# Mutational analysis of a minibinder against UPF0225 protein IPG46_13090

Target, the bacterial UPF0225 protein IPG46_13090 or a domain of it: MSSAGTGRGVIRPATAATCPCESGVAYSRCCRAYHLGTANAPTAGALMRSRYTAYVKRLAPYLHRTWHPDTRPNRLELDASPRWRGLTIIRSELGGADDETGVVEFVARYDGGALHETSDFVRLGSDDRRWVYLRAQPK

Starting binder, 80 residues: NEEADEVYQKLLSLIFKALIEARRRARRSRSASRRERRRARLTAEERQRLLAEHKRLTPGTGMSKSPKSFLKSLINRLAQ

Co-folded model of the target and the binder:
Amino acid sequence: MSSAGTGRGVIRPATAATCPCESGVAYSRCCRAYHLGTANAPTAGALMRSRYTAYVKRLAPYLHRTWHPDTRPNRLELDASPRWRGLTIIRSELGGADDETGVVEFVARYDGGALHETSDFVRLGSDDRRWVYLRAQPK
Amino acid sequence: NEEADEVYQKLLSLIFKALIEARRRARRSRSASRRERRRARLTAEERQRLLAEHKRLTPGTGMSKSPKSFLKSLINRLAQ
Repeated sequence: MSSAGTGRGVIRPATAATCPCESGVAYSRCCRAYHLGTANAPTAGALMRSRYTAYVKRLAPYLHRTWHPDTRPNRLELDASPRWRGLTIIRSELGGADDETGVVEFVARYDGGALHETSDFVRLGSDDRRWVYLRAQPK
Repeated sequence: NEEADEVYQKLLSLIFKALIEARRRARRSRSASRRERRRARLTAEERQRLLAEHKRLTPGTGMSKSPKSFLKSLINRLAQ
């Protein structure tokens, strides 16, 4: 509906478009709180979506603070990143409220290709125990 | 340091493999409660085996203290 443009789509605040992570809700009700730091992503899946959206929006500080220090690159080269076109979550293992680890398999599409990755997530810190990205599983 | 990176990846793979098997085990158990089936935890034996691999593989690799400590802490947190 919204992609095709309709009479109901005449209300078109560009900033009210759905979140790039394809959750189906607006960015302001999806990933924005995590990016602002007013809330932590509550699951590994939510963290994955928020990090995907951070790549779309080039939010280097968010990517940095949600990346485990042991695996985080010294420099993020966001200018070299492709233009992301969409995200599909294929499956999740663990990663819930009572879990210490999570695994998310996804496809992130871009012009000319797709990234198919299975990613590992862990909780970091003793106080807030926030989810962070750990690594892409070898394959 | 390529040797340290290889050991780090190997230990993570061993840890996550053991945890996925623990989840499969919990789901197969007829006597386990619904809560136990939803939570994957390492047995004490699995914890000890992973700690032994950590002790065996990390010396002499040049691995920094932080990743060594993280791996050990992760193994312990995943067990009860």

The site comprised target strand residues E93, T101, G102, V103, D120, F121, V122, L134 and R135, and loop residues H68, D70, T71, L94, D98, E100, R129 and P138. The binder met it with helices 1 and 3. All structures and effects described here were predicted by modelling, and none was tested experimentally. Each design was built on, and compared with, the best one so far, called the incumbent.

## 1. F16I/I20V/R23E

In the presence of F16I/I20V/R23E, predicted binding appeared sharply diminished. In binder helix 1, F16 had rested on target T101, V103 and D120, I20 on E93, and R23 on E93 and L94, with a salt bridge to E93. The variant could not be placed reliably. Smaller side chains and a carboxylate facing E93 could all have contributed, but their effects were not separable. The starting design remained the incumbent.

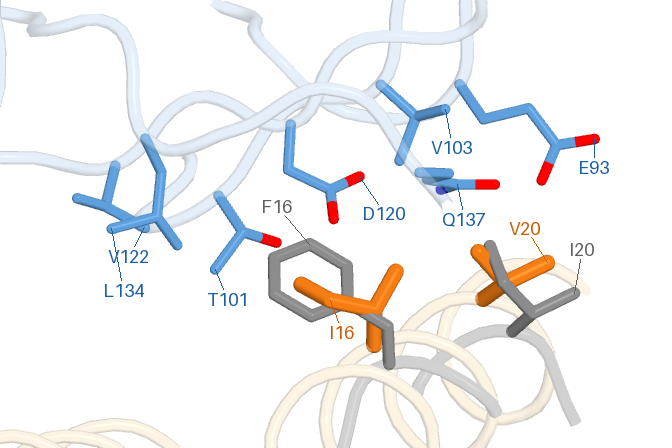
F16I and I20V near target E93, T101, V103 and D120, with old side chains in gray, new ones in orange and target residues in blue. Each close-up shows one of several predicted models, with close polar atoms joined by dashes; the description keeps to bonds found in a majority of the models.

## 2. L19R

Following L19R, modelled binding was greatly reduced. Binder L19, in helix 1, had lain against target L94 and T101, whereas the arginine variant had no dependable binding mode. A charged group was probably ill suited to this largely nonpolar contact, and leucine was retained.

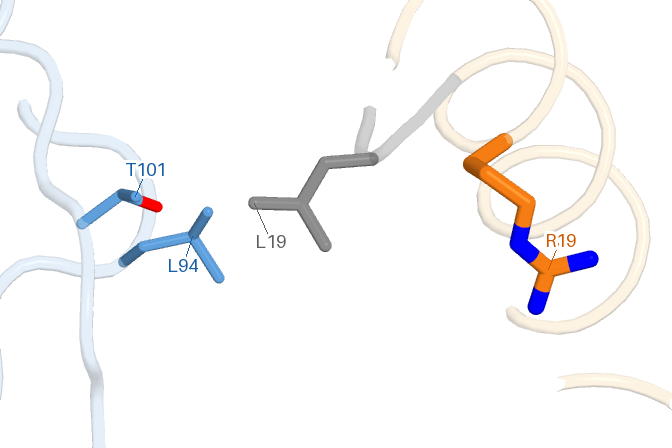
L19R laid onto the earlier design's pose, beside target L94 and T101.

## 3. P67R

With P67R installed, the design was predicted to be an inferior binder. Binder P67, in helix 3, had packed against target D70. Arginine kept that contact and added a hydrogen bond to the D70 backbone, but binder S66 lost its hydrogen bond to D70 and binder Y8 left target T71. These losses may have outweighed the gain, and the incumbent stood.

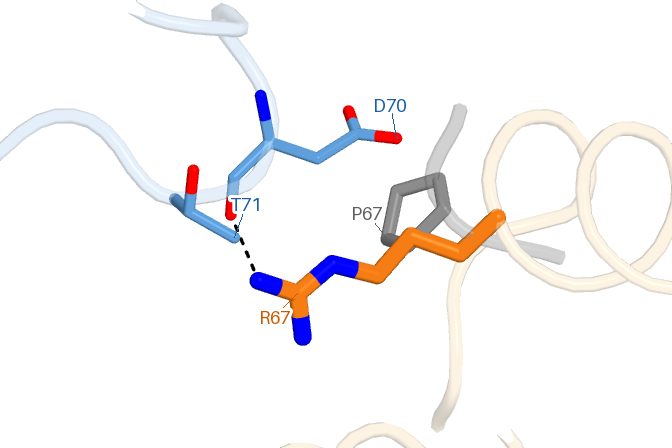
P67R beside target D70 and T71.

## 4. Q9H

Computed binding after Q9H was better than that of the incumbent. Binder Q9, in helix 1, had formed backbone and side-chain hydrogen bonds with target R135. Histidine preserved these and also packed against R135 and P138, suggesting that its flat ring supplied useful contact surface. Further along the helix, binder R23 switched its salt bridge from target E93 to D99, and binder R24 paired with E93. This design became the incumbent.

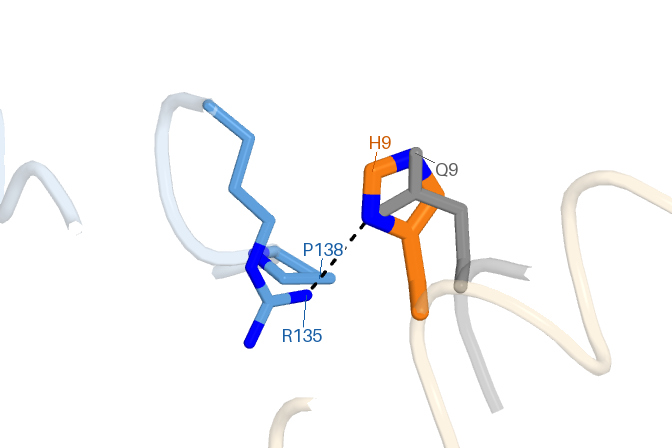
Q9H beside target R135 and P138.

## 5. P59A

Introducing P59A gave a steep decline in predicted binding. Binder P59 lay in a loop with no persistent target contact, yet the variant yielded no trustworthy pose. The contacts did not explain this, although proline restricts the backbone and may have helped position the helices. The mutation was discarded.

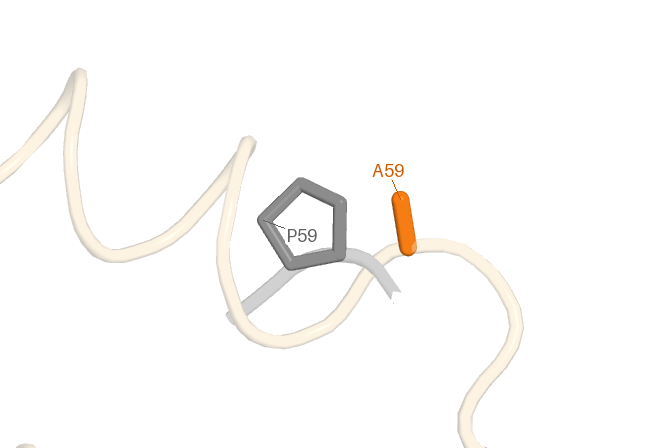
P59A, with no target residue close enough to be drawn.

## 6. F16Y

The F16Y variant was expected to bind far more weakly than the incumbent. The binder adopted a different pose, in which residue 16 left target T101, V103 and D120 and lay against H64. The added hydroxyl may have been hard to accommodate in this particular binder sequence. Phenylalanine was retained.

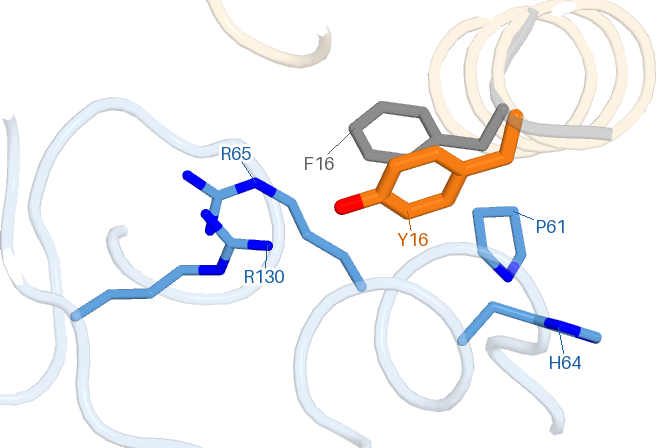
F16Y, with the old binder laid onto the new pose, near target P61, H64, R65 and R130.

## 7. R24E

In the presence of R24E, modelled binding appeared much diminished. The salt bridge from binder R24, in helix 1, to target E93 gave way to two neighbouring negative charges, so repulsion was a likely cause. Binder H9 also lost contact with target P138, and binder R23 lost its bridge to D99. The incumbent was unchanged.

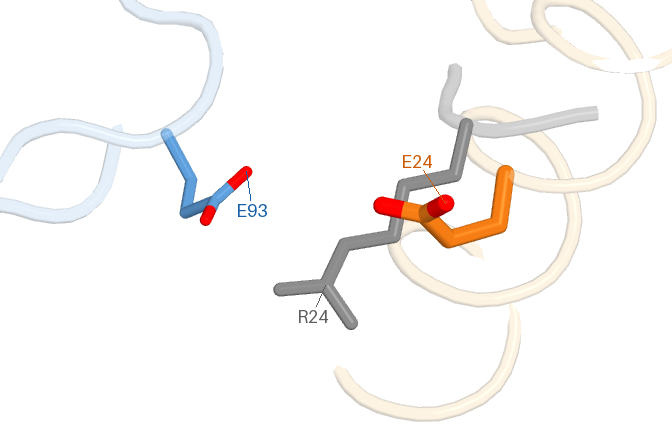
R24E beside target E93.

## 8. Y8F/A32L/P67R

Following Y8F/A32L/P67R, predicted binding was greatly enhanced. Binder F8, in helix 1, packed on target T71 as tyrosine had, and position 32 in the same helix made no lasting target contact before or after. Binder R67 kept proline's packing on target D70 and added a hydrogen bond to its backbone, while binder F16 gained contact with target L134.

P67R alone had been unfavourable in design 3, but here the S66 hydrogen bond and the T71 contact survived. Its effect may have depended on the surrounding sequence, or the other mutations may have outweighed it. None could be credited individually, and all three joined Q9H in the new incumbent.

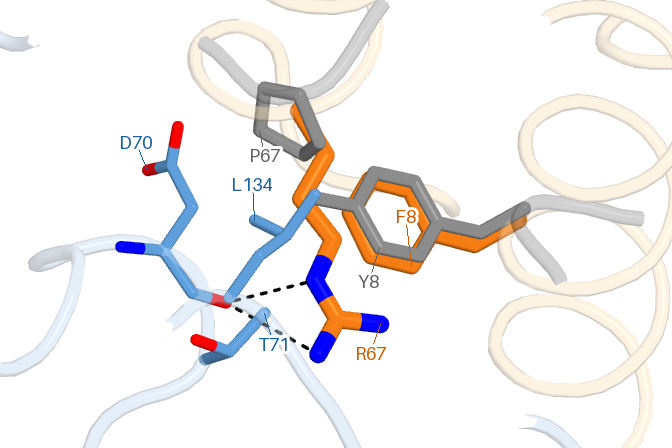
Y8F and P67R near target D70, T71 and L134.

## 9. F16K

With F16K installed, the design was predicted to be a far inferior binder. Binder F16 had covered target T101, V103, D120 and L134, and no reliable pose was found with lysine. Although D120 offered an opposite charge, a flexible cation apparently could not replace a ring on this partly nonpolar surface. The mutation was rejected.

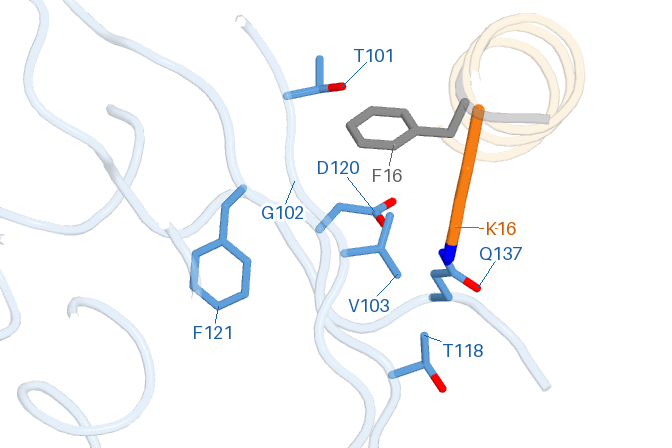
F16K laid onto the earlier design's pose, near target T101, V103, D120 and F121.

## 10. F16N

Computed binding after F16N was much worse than that of the incumbent. The phenyl ring's contacts with target T101, V103, D120 and L134 again gave way to an uncertain pose. Asparagine is neutral, which suggested that lost size and nonpolar surface were costly even without an added charge. F16 was kept.

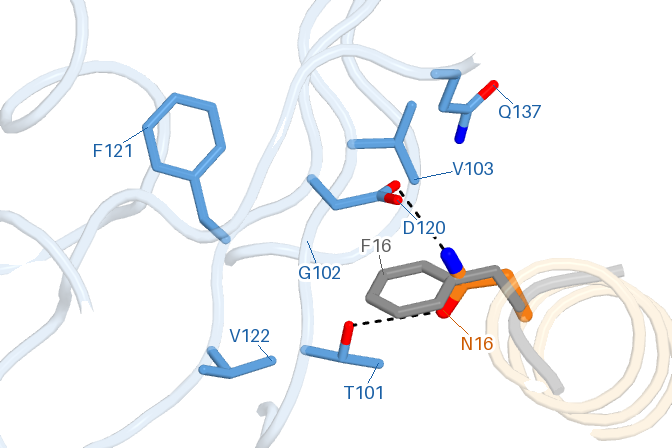
F16N near target T101, V103, D120 and V122.

## 11. L19M

Introducing L19M gave an improvement in predicted binding. Methionine kept leucine's contact with target L94 but not that with T101. Binder F16 extended its packing to target V122, and binder R23 regained its packing and salt bridge with E93, although binder H9 left P138. Unlike the arginine of design 2, methionine kept the position nonpolar, and its flexibility may have let helix 1 settle more favourably. This design became the incumbent.

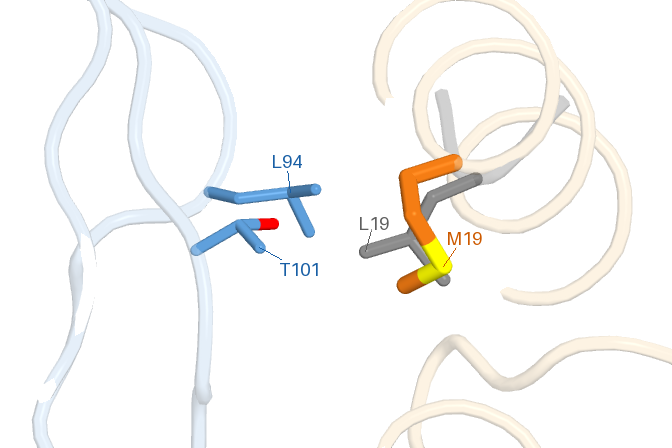
L19M beside target L94 and T101.

## 12. F70L

The F70L variant was expected to bind on par with the incumbent. Binder F70, in helix 3, had touched target H68, V122 and L134, of which leucine reached only H68. Binder R67 also lost its packing on target D70, and R23 traded E93 for D99. New contacts from binder H9 to target P138 and from binder R77 to the R123 backbone may have compensated. The mutation was not adopted.

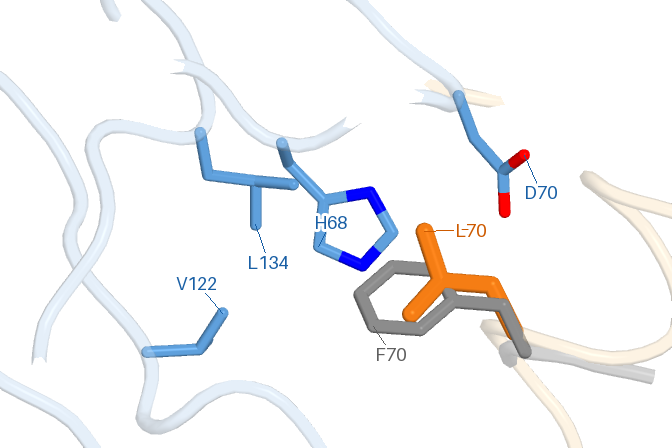
F70L near target H68, D70, V122 and L134.

## 13. R23L

In the presence of R23L, modelled binding appeared essentially unaffected. Leucine packed on target E93 and L94 as arginine had, while binder R27 took over the salt bridge to E93. The charge at position 23 thus seemed dispensable when a neighbour could supply it. The incumbent kept R23.

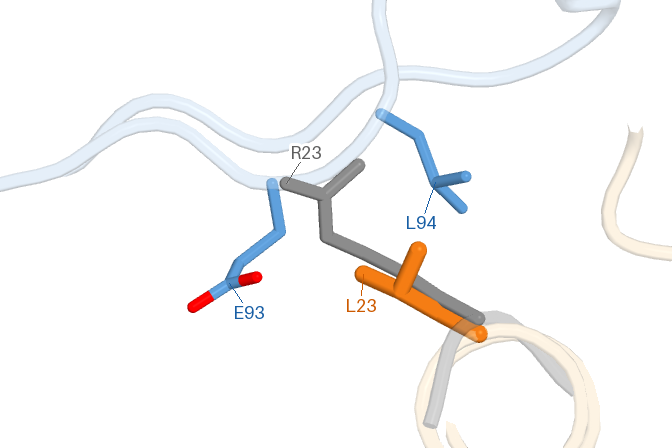
R23L beside target E93 and L94.

## 14. H9D

Following H9D, predicted binding was largely unaltered. Aspartate kept the backbone hydrogen bond with target R135, replaced histidine's other interactions there with a salt bridge, and touched P138. The exchange was evidently about even, and H9 was retained.

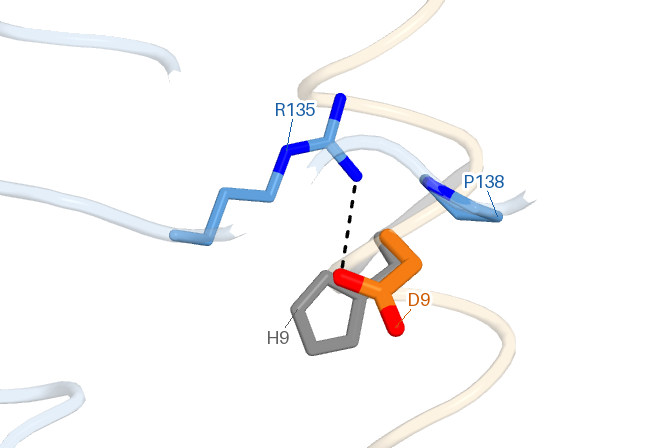
H9D beside target R135 and P138.

## 15. F16Y

With F16Y installed in the current incumbent, the design was predicted to be an equivalent binder. Tyrosine stayed on target T101, V103, D120 and L134, lost V122, and formed a hydrogen bond to the F121 backbone. Binder R23 and R77 lost their packing on target E93 and E100, respectively. The contrast with design 6 suggested that the mutations acquired since then held the pose well enough to accommodate the hydroxyl. F16 was nevertheless kept.

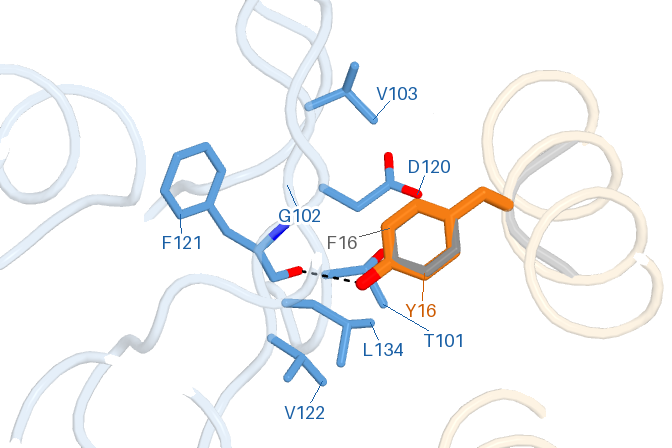
F16Y near target T101, V103, D120, F121 and L134.

## 16. R39A

Computed binding after R39A was on par with that of the incumbent. Binder R39, in a loop, had only grazed target D98, and alanine was similarly peripheral to D98 and D99. Proximity to these acidic residues had apparently been worth little. The mutation was not carried forward.

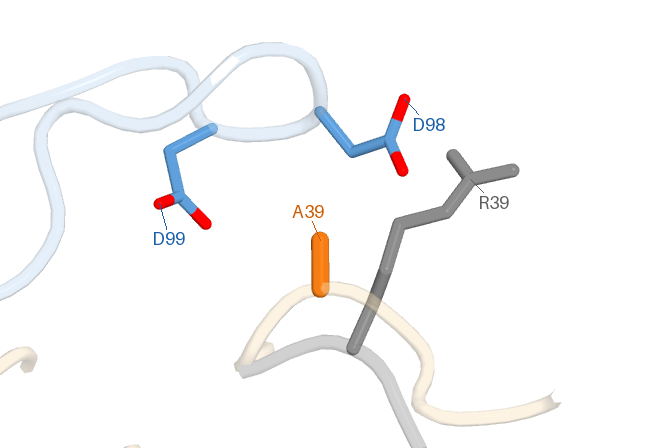
R39A near target D98 and D99.

## 17. H9Y

Introducing H9Y gave no appreciable shift in predicted binding. Tyrosine lost histidine's hydrogen bonds with target R135 but packed on R135 and T71. Histidine, aspartate and tyrosine had each packed on R135 or P138, unlike the original glutamine, so contact surface may have mattered more than any particular bond at position 9. The incumbent stood.

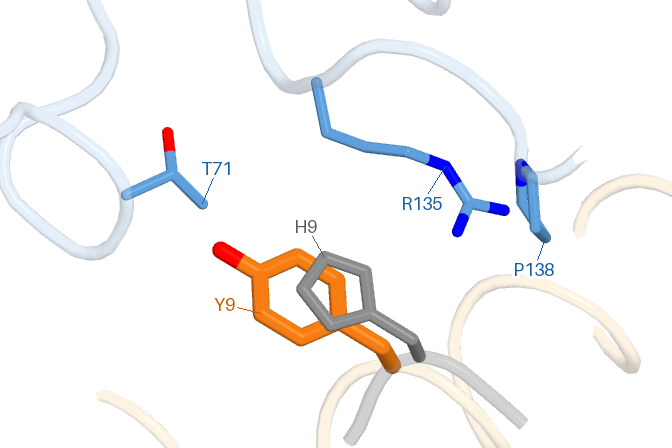
H9Y near target T71, R135 and P138.

## 18. S13I

The S13I variant was expected to bind far more weakly than the incumbent. Binder S13, in helix 1, had hydrogen-bonded to target R135. Isoleucine packed on P138 instead, and the backbone hydrogen bond between binder H9 and R135 also disappeared. Because design 17 had tolerated that second loss, the missing hydroxyl or the branched bulk of isoleucine was the likelier cause. Serine was retained.

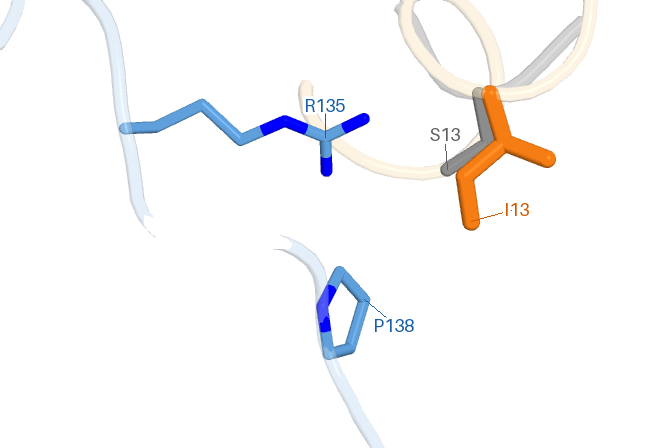
S13I beside target R135 and P138.

## Final design

The best design overall was design 11, which carried Y8F/Q9H/L19M/A32L/P67R. Its interface was modelled with confidence, and it was predicted to bind far better than the starting design.

Final binder: NEEADEVFHKLLSLIFKAMIEARRRARRSRSLSRRERRRARLTAEERQRLLAEHKRLTPGTGMSKSRKSFLKSLINRLAQ

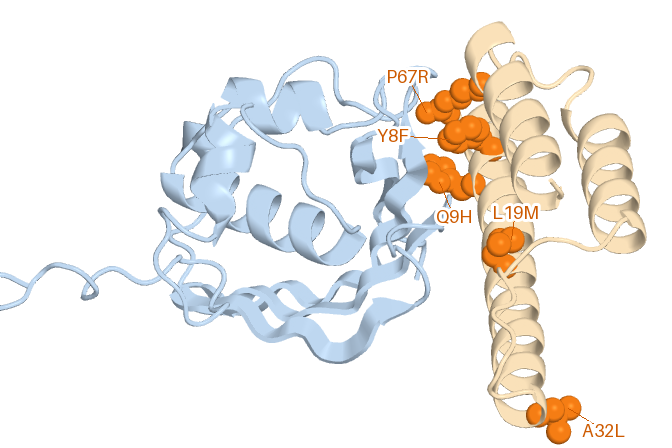
The whole final complex, with the target in pale blue, the binder in pale orange and the side chains that differ from the start as orange spheres.

## What the target requires of a binder

The predictions favoured an aromatic ring at binder position 16, over target T101, V103, D120, V122 and L134. Phenylalanine was the safest choice, as tyrosine was tolerated in only one of two backgrounds. They also favoured a nonpolar residue at 19, preferably methionine, against target L94, and serine at 13 to hydrogen-bond with R135. Position 9 did comparably well with histidine, aspartate or tyrosine beside R135. Target E93 appeared to want a nearby arginine, which binder position 23, 24 or 27 could supply.

In helix 3, position 70 accepted phenylalanine or leucine against target H68, and S66 and R67 hydrogen-bonded to target D70, although R67 was favoured only as part of Y8F/A32L/P67R. Binder F8 rested on target T71. Binder L12, I20, L74, R77 and L78 completed the interface but were not varied individually.

The predictions argued against lysine or asparagine at binder position 16, arginine at 19, isoleucine at 13 and an acidic residue facing target E93. They also favoured keeping the loop proline at 59, despite its lack of steady contact with the target.